The binder, a nanobody, covered a patch of helices and connecting loops on a tetratrico peptide repeat group 5 domain-containing protein from an unclassified Opitutaceae bacterium. The structures and changes in binding described here were all computed, and none was measured at the bench.

Target sequence: MSDWKPILDAIIGSRHGGQIEALVPRLRDLDRRFPHIAEIQYQLAWTLDTLDRPAEALPYYEKALVLGLAEPNEHIGALIGLANCQRLDGAADRAVSTLQNARLQFPDNPELLPWLALALHAAGRPADAVRELVDVLLDTTEAPELMAQQRALRHHAGKL

Starting nanobody: QVQLVESGGGLVQAGGSLRLSCAASGYVSGILNMGWFRQAPGKEREGVAAMDLALELTLYADSVKGRFTISRDKGKNTVYLQMDSLKPEDTATYYCAALVILPGSRIKFHWGQGTQVTVSS

Predicted complex (target, then binder):
């Protein structure tokens, strides 16, 4: 079941040499020939998402995750993509739920947290969004000036 | 270490029903999804049903839609496959599978030992 992989790699590798939109029919044809391949679903979702078509991308992200993405960066990328599509589709509470569960699955991965903050803001929870952004900034910064403000910023963000 | 134990297979007449169970134990906190695959003699293993546990999303093979239902026990790390309106073509060894995140951010499929389902005409 690896006949699809070289074809997918060729499609993905060609996106720098042409319009990304032209990849959609190629990826859909590959999906028809090799149904239920998580990586194909993910690449189709990402391509549609990049083309600013999140409503079409959303079910492909869902299918990729249900099928199982064994590459961690793709799995995390699919969770982020799904949540952002949910937020853009007006389902901000679902986006928050998706990313809260994702942070439990990938607790050492801070890239989820700015997307969670965007979802929280869209869900009408801006105090929670600011607190998440302050926390992730302080958890990841190497700037001495920000590190010097850590206790004060955490204290005041916690009171929001 | 995740361990998956299937049960509930057996011999059934066409049109009958069976319910398969898959109990997960060990490192269950890393389980991302669970599902069922099947393999008939001389054929490749094929996906039957899957569930993303956090998203509560399900997916079914076209050949089983409307006849099979995947479900979970919220209080246990157990998934079920309810198989109704069984056909002789459903005869296969059924495997539980789980996608698991491991230490070091690796993700890997884990498989059960399989349980035999035989549907007689």
């Amino acid at each position: 079941m690896s006949d699809w992989k070289p074809i997918l790699d060729a499609i993905i590798g060609s996106r720098h040499g042409g319009q990304i939109e032209a990849l959609v029919p190629r990826l859909r044809d590959l999906d028809r020939r090799f149904p239920h391949i998580a990586e194909i679903q993910y690449q189709l979702a990402w391509t549609l998402d990049t083309l600013d078509r999140p409503a079409e991308a959303l079910p492909y992200y869902e299918k990729a995750l249900v099928l199982g993405l064994a590459e961690p960066n793709e799995h995390i990328g699919a969770l982020i993509g799904l949540a952002n599509c949910q937020r853009l589709d007006g389902a901000a509470d679902r986006a928050v739920s998706t990313l809260q569960n994702a942070r439990l699955q990938f607790p050492d991965n801070p890239e989820l947290l700015p997307w969670l903050a965007l979802a929280l803001h869209a869900a009408g929870r801006p105090a929670d969004a600011v607190r998440e952004l302050v926390d992730v900034l302080l958890d990841t910064t190497e700037a001495p000036e920000l590190m010097a403000q850590q206790r004060a910023l955490r204290h005041h963000a916690g009171k929001l | 270490q995740v361990q998956l134990v299937e049960s509930g297979g057996g011999l059934v007449q066409a049109g009958g029903s069976l319910r398969l169970s898959c109990a997960a134990s060990g490192y269950v906190s890393g389980i991302l999804n669970m599902g069922w695959f099947r393999q008939a003699p001389g054929k490749e293993r094929e996906g039957v049903a899957a569930m993303d546990l956090a998203l509560e999303l399900t997916l079914y093979a076209d050949s089983v839609k409307g006849r099979f239902t995947i479900s979970r026990d919220k209080g246990k790390n157990t998934v079920y496959l309810q198989m109704d309106s069984l056909k002789p073509e459903d005869t296969a060894t059924y495997y539980c599978a789980a996608l698991v995140i491991l230490p070091g951010s690796r993700i890997k499929f884990h498989w059960g030992q399989g349980t035999q389902v035989t549907v007689s005409s």

Numbering runs sequentially along each chain, without an antibody scheme. Each mutant was built on the best design so far, the incumbent, and compared with it. Mutated residues are always the binder's.

The first mutant changed Leu32 to Thr in CDR1, where leucine lay against the target's His75 and Gln105. The predicted effect on binding was strongly negative. No reliable complex emerged, perhaps because this design depended on leucine's nonpolar reach.

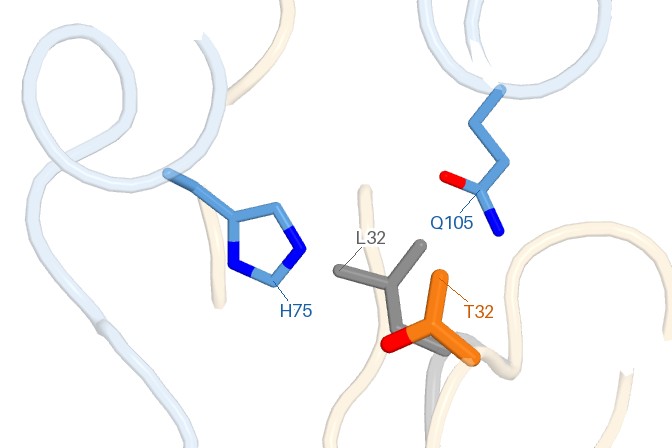
Leu32 to Thr overlaid on the earlier pose near His75 and Gln105, with the old side chain gray, the new one orange and target residues blue. Here and below, any dashes link polar atoms that lie close in one sampled model; some don't hold up in repeat predictions, and the text doesn't count them.

Ser105 to Asn altered a CDR3 residue that grazed the target's Pro72. The complex was expected to form about as readily, and the incumbent stayed. Asparagine hydrogen-bonded to the target's Asn109, but a new polar contact may only repay the cost of shedding water.

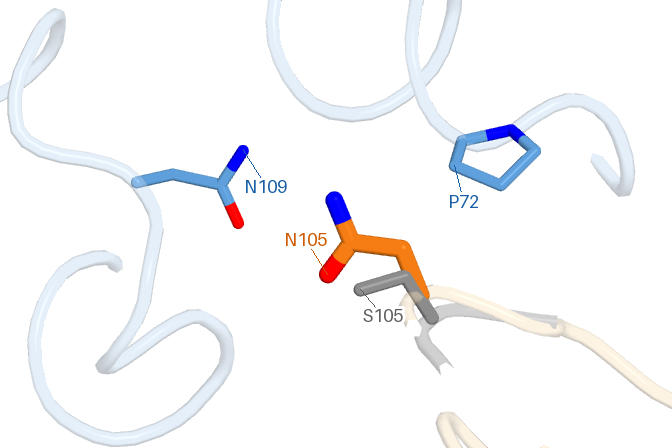
Ser105 to Asn, with the target's Pro72 and Asn109.

Ile101 to Val shortened a CDR3 side chain resting on the target's Phe106. The change increased predicted affinity, and this mutant became the incumbent. Valine kept the contact, while the binder's Leu32 also reached Phe106 and its Ser105 hydrogen-bonded to the target's Asn109. Losing a methyl group probably let the neighbors settle closer.

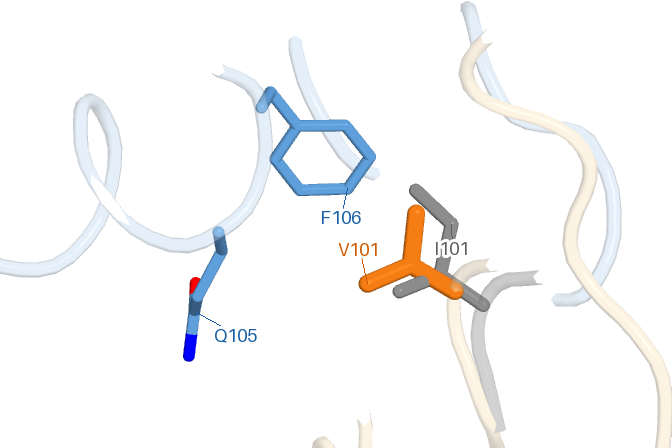
Ile101 to Val, with the target's Gln105 and Phe106.

Asn33 to Tyr replaced a CDR1 residue that hydrogen-bonded to the backbone of the target's Leu65 and Val66. Modelled binding suffered badly, and the mutant could not be placed with confidence. A bulky ring presumably could not fit where the small amide had met the main chain.

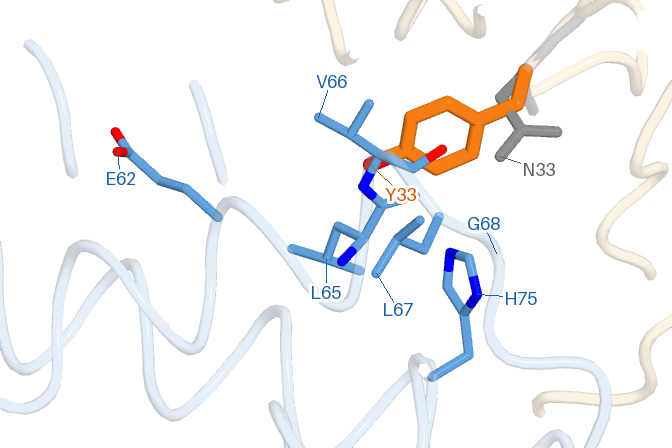
Asn33 to Tyr overlaid on the earlier pose, with the target's Leu65, Val66 and nearby residues.

Leu32 to Ser came next, with leucine now contacting the target's His75, Gln105 and Phe106. The computed effect was strongly negative, with no dependable binding geometry. At this stage, the interface apparently could not spare leucine's packing.

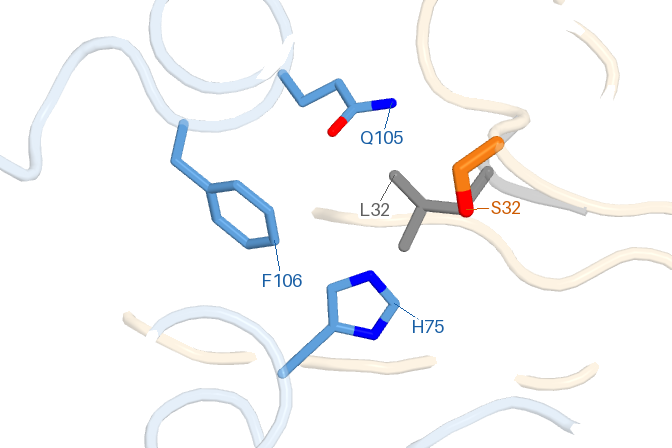
Leu32 to Ser overlaid on the earlier pose, with the target's His75, Gln105 and Phe106.

Val101 to Met lengthened the side chain touching the target's Phe106. The complex was predicted to form far less readily. Methionine still met the ring, but the binder's Leu32 lost Phe106 and its Ser105 lost the bond to Asn109, exactly the contacts that had arrived with valine. Extra length probably held the neighbors away.

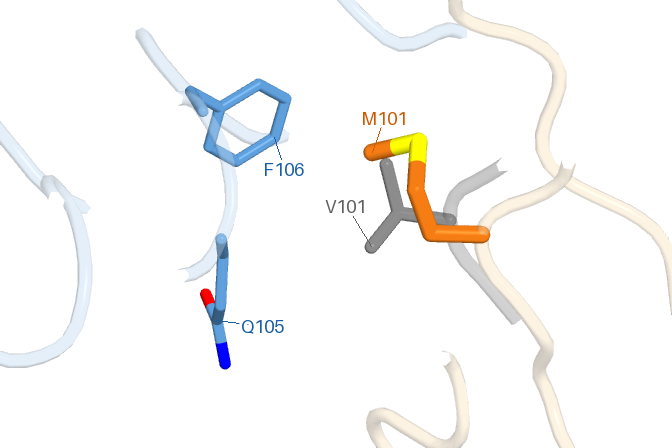
Val101 to Met, with the target's Gln105 and Phe106.

Phe109 to Trp enlarged a CDR3 residue that only brushed the target's Leu67. This raised predicted affinity, and the mutation was carried forward. Tryptophan lay against the target's Gly68, where the absence of a side chain plausibly left room for a broad ring to cover the backbone.

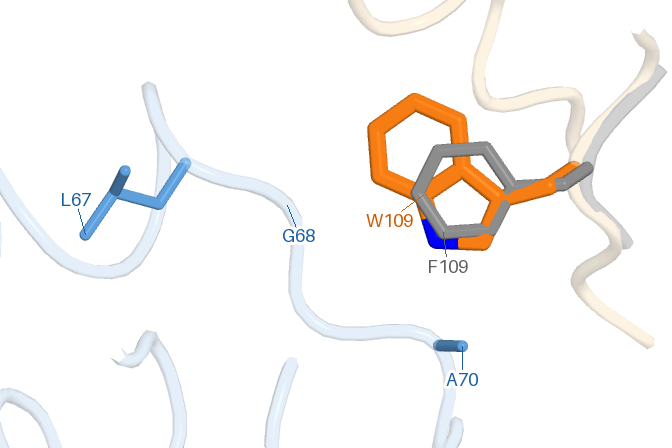
Phe109 to Trp, with the target's Leu67, Gly68 and Ala70.

With Arg106 to Lys, at a CDR3 position skimming the target's Pro72, computed binding was essentially unaffected, so arginine stayed. Lysine kept the positive charge and the same faint contact, suggesting that little depended on the difference.

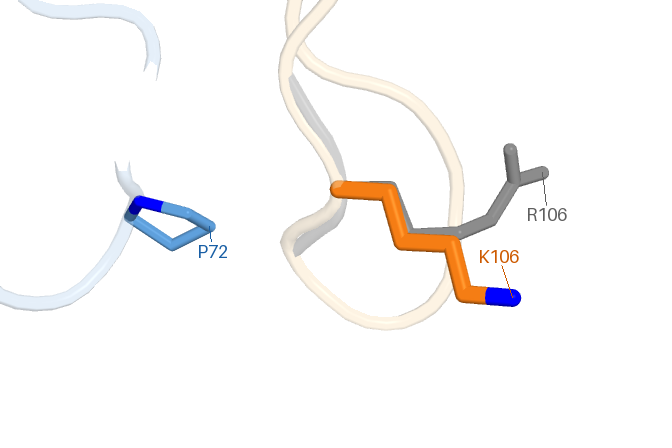
Arg106 to Lys, with the target's Pro72.

Ser105 to Asn was tried again, now that serine itself hydrogen-bonded to the target's Asn109. The predicted effect was neutral, and serine remained. Asparagine bonded to the same partner, so either small polar side chain seemed adequate.

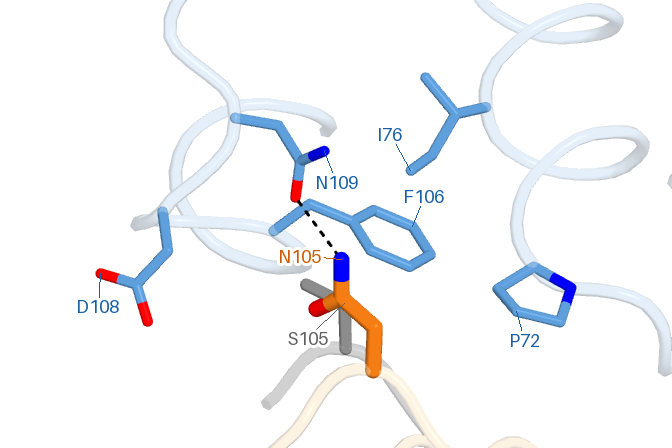
Ser105 to Asn, with the target's Asn109 and its neighbors Pro72, Ile76, Phe106 and Asp108.

Leu57 to Thr changed a CDR2 residue nestled against the target's Glu62 and Val66. The complex was expected to form less readily. Threonine made only glancing contact with either, probably being too short and polar to cover this helix face.

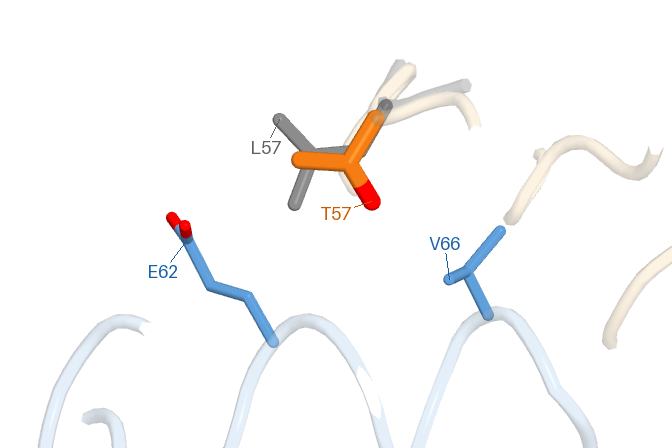
Leu57 to Thr, with the target's Glu62 and Val66.

Leu99 to Asp put a charge in CDR3 where leucine sat against the target's Gly68 and Ala70. Predicted affinity fell sharply, and no trustworthy complex was obtained. A carboxylate would likely lose its water there without finding a positive partner.

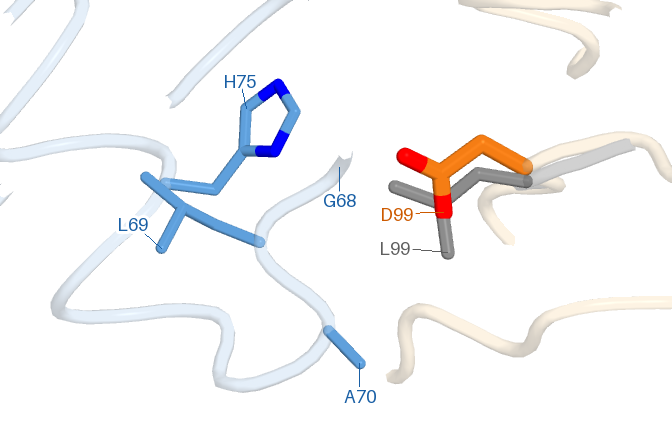
Leu99 to Asp overlaid on the earlier pose, with the target's Gly68, Leu69, Ala70 and His75.

Leu59 to Glu put a charge in CDR2 where leucine touched the target's Lys63, Val66 and Leu67. Modelled binding hardly changed, and the incumbent stood. Glutamate kept Lys63 and Val66 but lost Leu67, while the binder's Asp62 gained a hydrogen bond to the target's His36. That bond and the nearby positive lysine may have offset the lost packing.

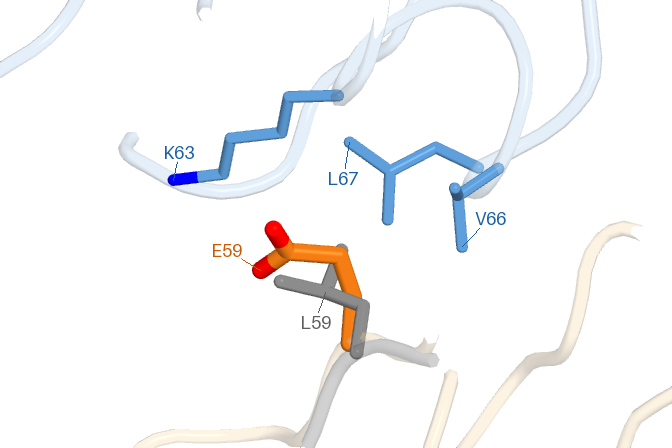
Leu59 to Glu, with the target's Lys63, Val66 and Leu67.

Asp52 to Asn removed a charge from a CDR2 residue lying against the target's Val66. The predicted effect was positive, making this the new incumbent. Asparagine kept that contact and added a hydrogen bond to the backbone of the target's Leu65. The likely reason is that an amide can donate to a backbone carbonyl, which a charged aspartate cannot.

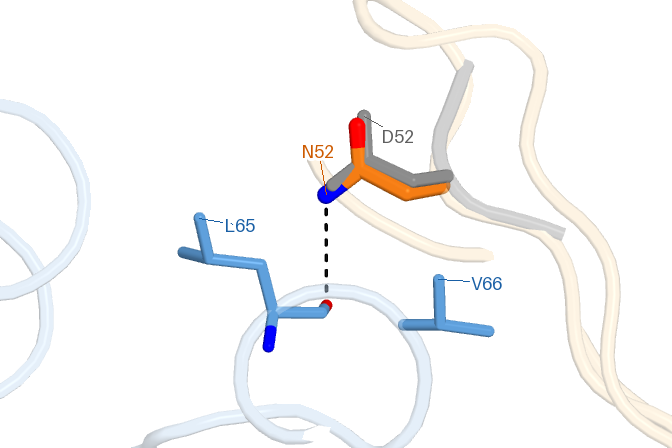
Asp52 to Asn, with the target's Leu65 and Val66.

Leu57 to Pro revisited the leucine against the target's Glu62 and Val66. The complex was predicted to form less readily. Proline retained Glu62 but lost Val66, so, as with threonine, poorer coverage of that valine was a plausible cause.

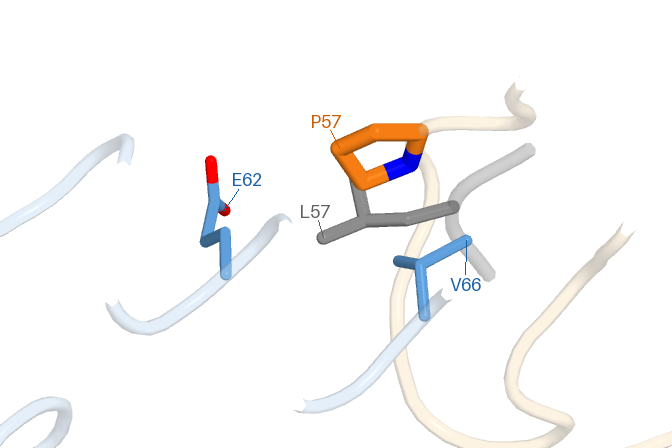
Leu57 to Pro, with the target's Glu62 and Val66.

Leu32 to Ser was then repeated on the current incumbent, whose leucine still touched the target's His75, Gln105 and Phe106. This time predicted affinity was about unchanged, and leucine was retained. Serine only grazed His75 and Gln105, while the binder's Ser105 moved against Phe106. The binder's Trp109 and Asn52, both added since the earlier attempt, may have made the loss bearable, though their roles were not separated.

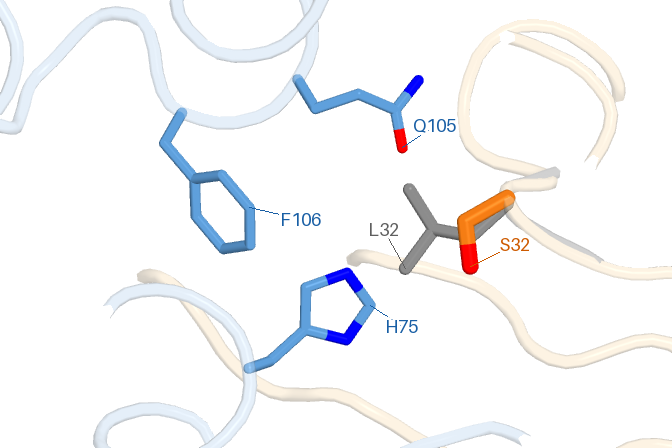
Leu32 to Ser, with the target's His75, Gln105 and Phe106.

With Leu59 to Tyr, replacing a leucine then touching the target's Lys63 and Leu67, computed binding stayed about level and the incumbent held. Tyrosine contacted the target's His36, Val66 and Leu67, and the binder's Leu55 reached the target's Thr98, but Asn52 lost its backbone bond. Gains and losses seemingly cancelled.

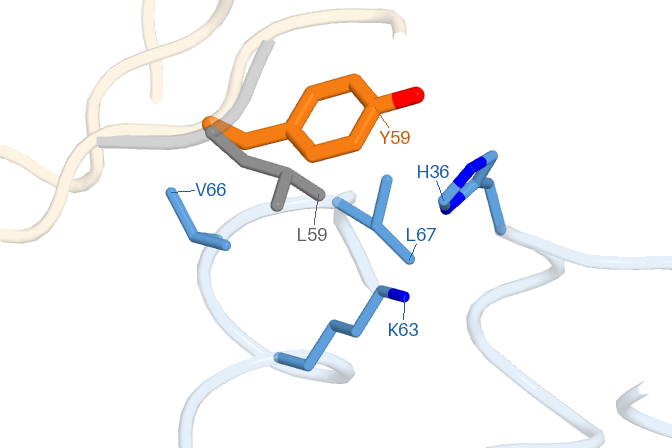
Leu59 to Tyr, with the target's His36, Lys63, Val66 and Leu67.

Leu32 to Phe set a ring where leucine met the target's His75, Gln105 and Phe106. The predicted effect was negative. The ring kept His75 but otherwise turned to the target's Leu65 and Leu79. The binder's Leu55 gained Thr98 and its Ser105 gained Phe106, yet Ser105 lost its bond to Asn109, and Asn52 lost both Leu65 and Val66. The added bulk probably shifted the interface at the expense of those hydrogen bonds.

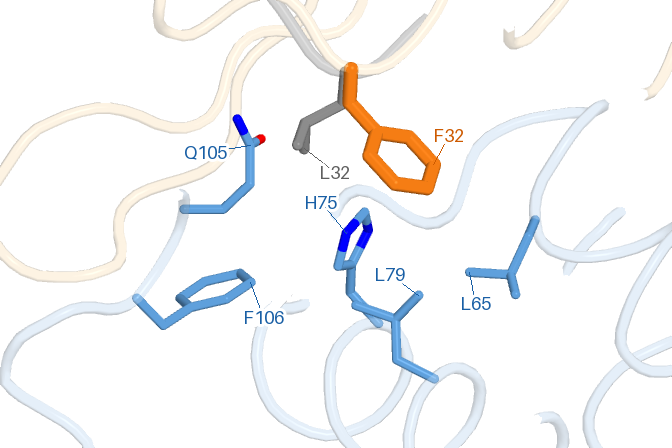
Leu32 to Phe, with the target's Leu65, His75, Leu79, Gln105 and Phe106.

Thr58 to Asn changed a CDR2 residue in marginal contact with the target's Val66. The complex was expected to form about as readily, so threonine stayed. Asparagine was equally peripheral, which probably explains the indifference.

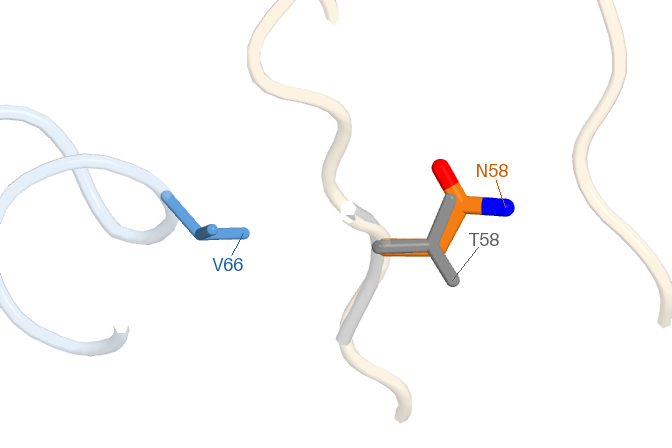
Thr58 to Asn, with the target's Val66.

The best design overall carried Ile101 to Val, Phe109 to Trp and Asp52 to Asn. It was predicted to bind far better than the starting nanobody, with a confidently modelled interface.

Final nanobody: QVQLVESGGGLVQAGGSLRLSCAASGYVSGILNMGWFRQAPGKEREGVAAMNLALELTLYADSVKGRFTISRDKGKNTVYLQMDSLKPEDTATYYCAALVVLPGSRIKWHWGQGTQVTVSS

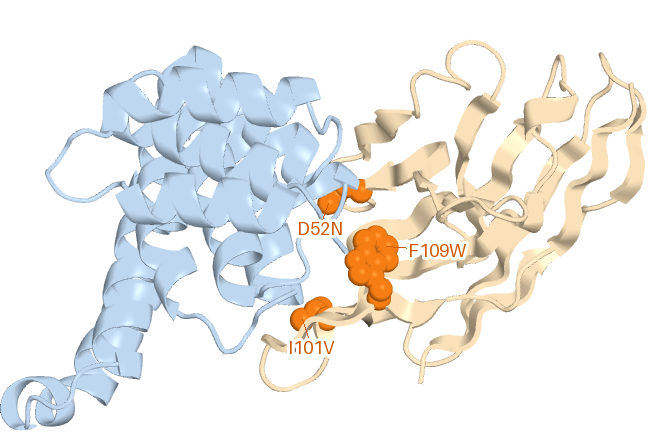
The whole final complex, with the target pale blue, the binder pale orange and side chains that differ from the start as orange spheres.

Around the target's Leu65 and Val66, the predictions favored small amides at binder positions 33 and 52 to bond with the backbone, and leucine at 57 to cover Val66. At the target's Gly68 and Ala70 they favored leucine over aspartate at 99. Tryptophan beat phenylalanine at 109, although it was not among the final model's main contacts.

Around the target's His75 and Phe106, the predictions favored compact valine at 101 and leucine at 32, with serine or asparagine at 105 to reach the target's Asn109. The binder's Ala50, Ala54, Leu55 and Ile107 also made contact but were never varied. Positions 58, 59 and 106 tolerated the substitutions tried.

The changes to avoid, on these predictions, were aromatic bulk at 32 or 33, a long side chain at 101, negative charge at 52 or 99, and threonine or proline at 57. Shrinking residue 32 was risky too, being tolerated only after the rest of the modelled interface had improved.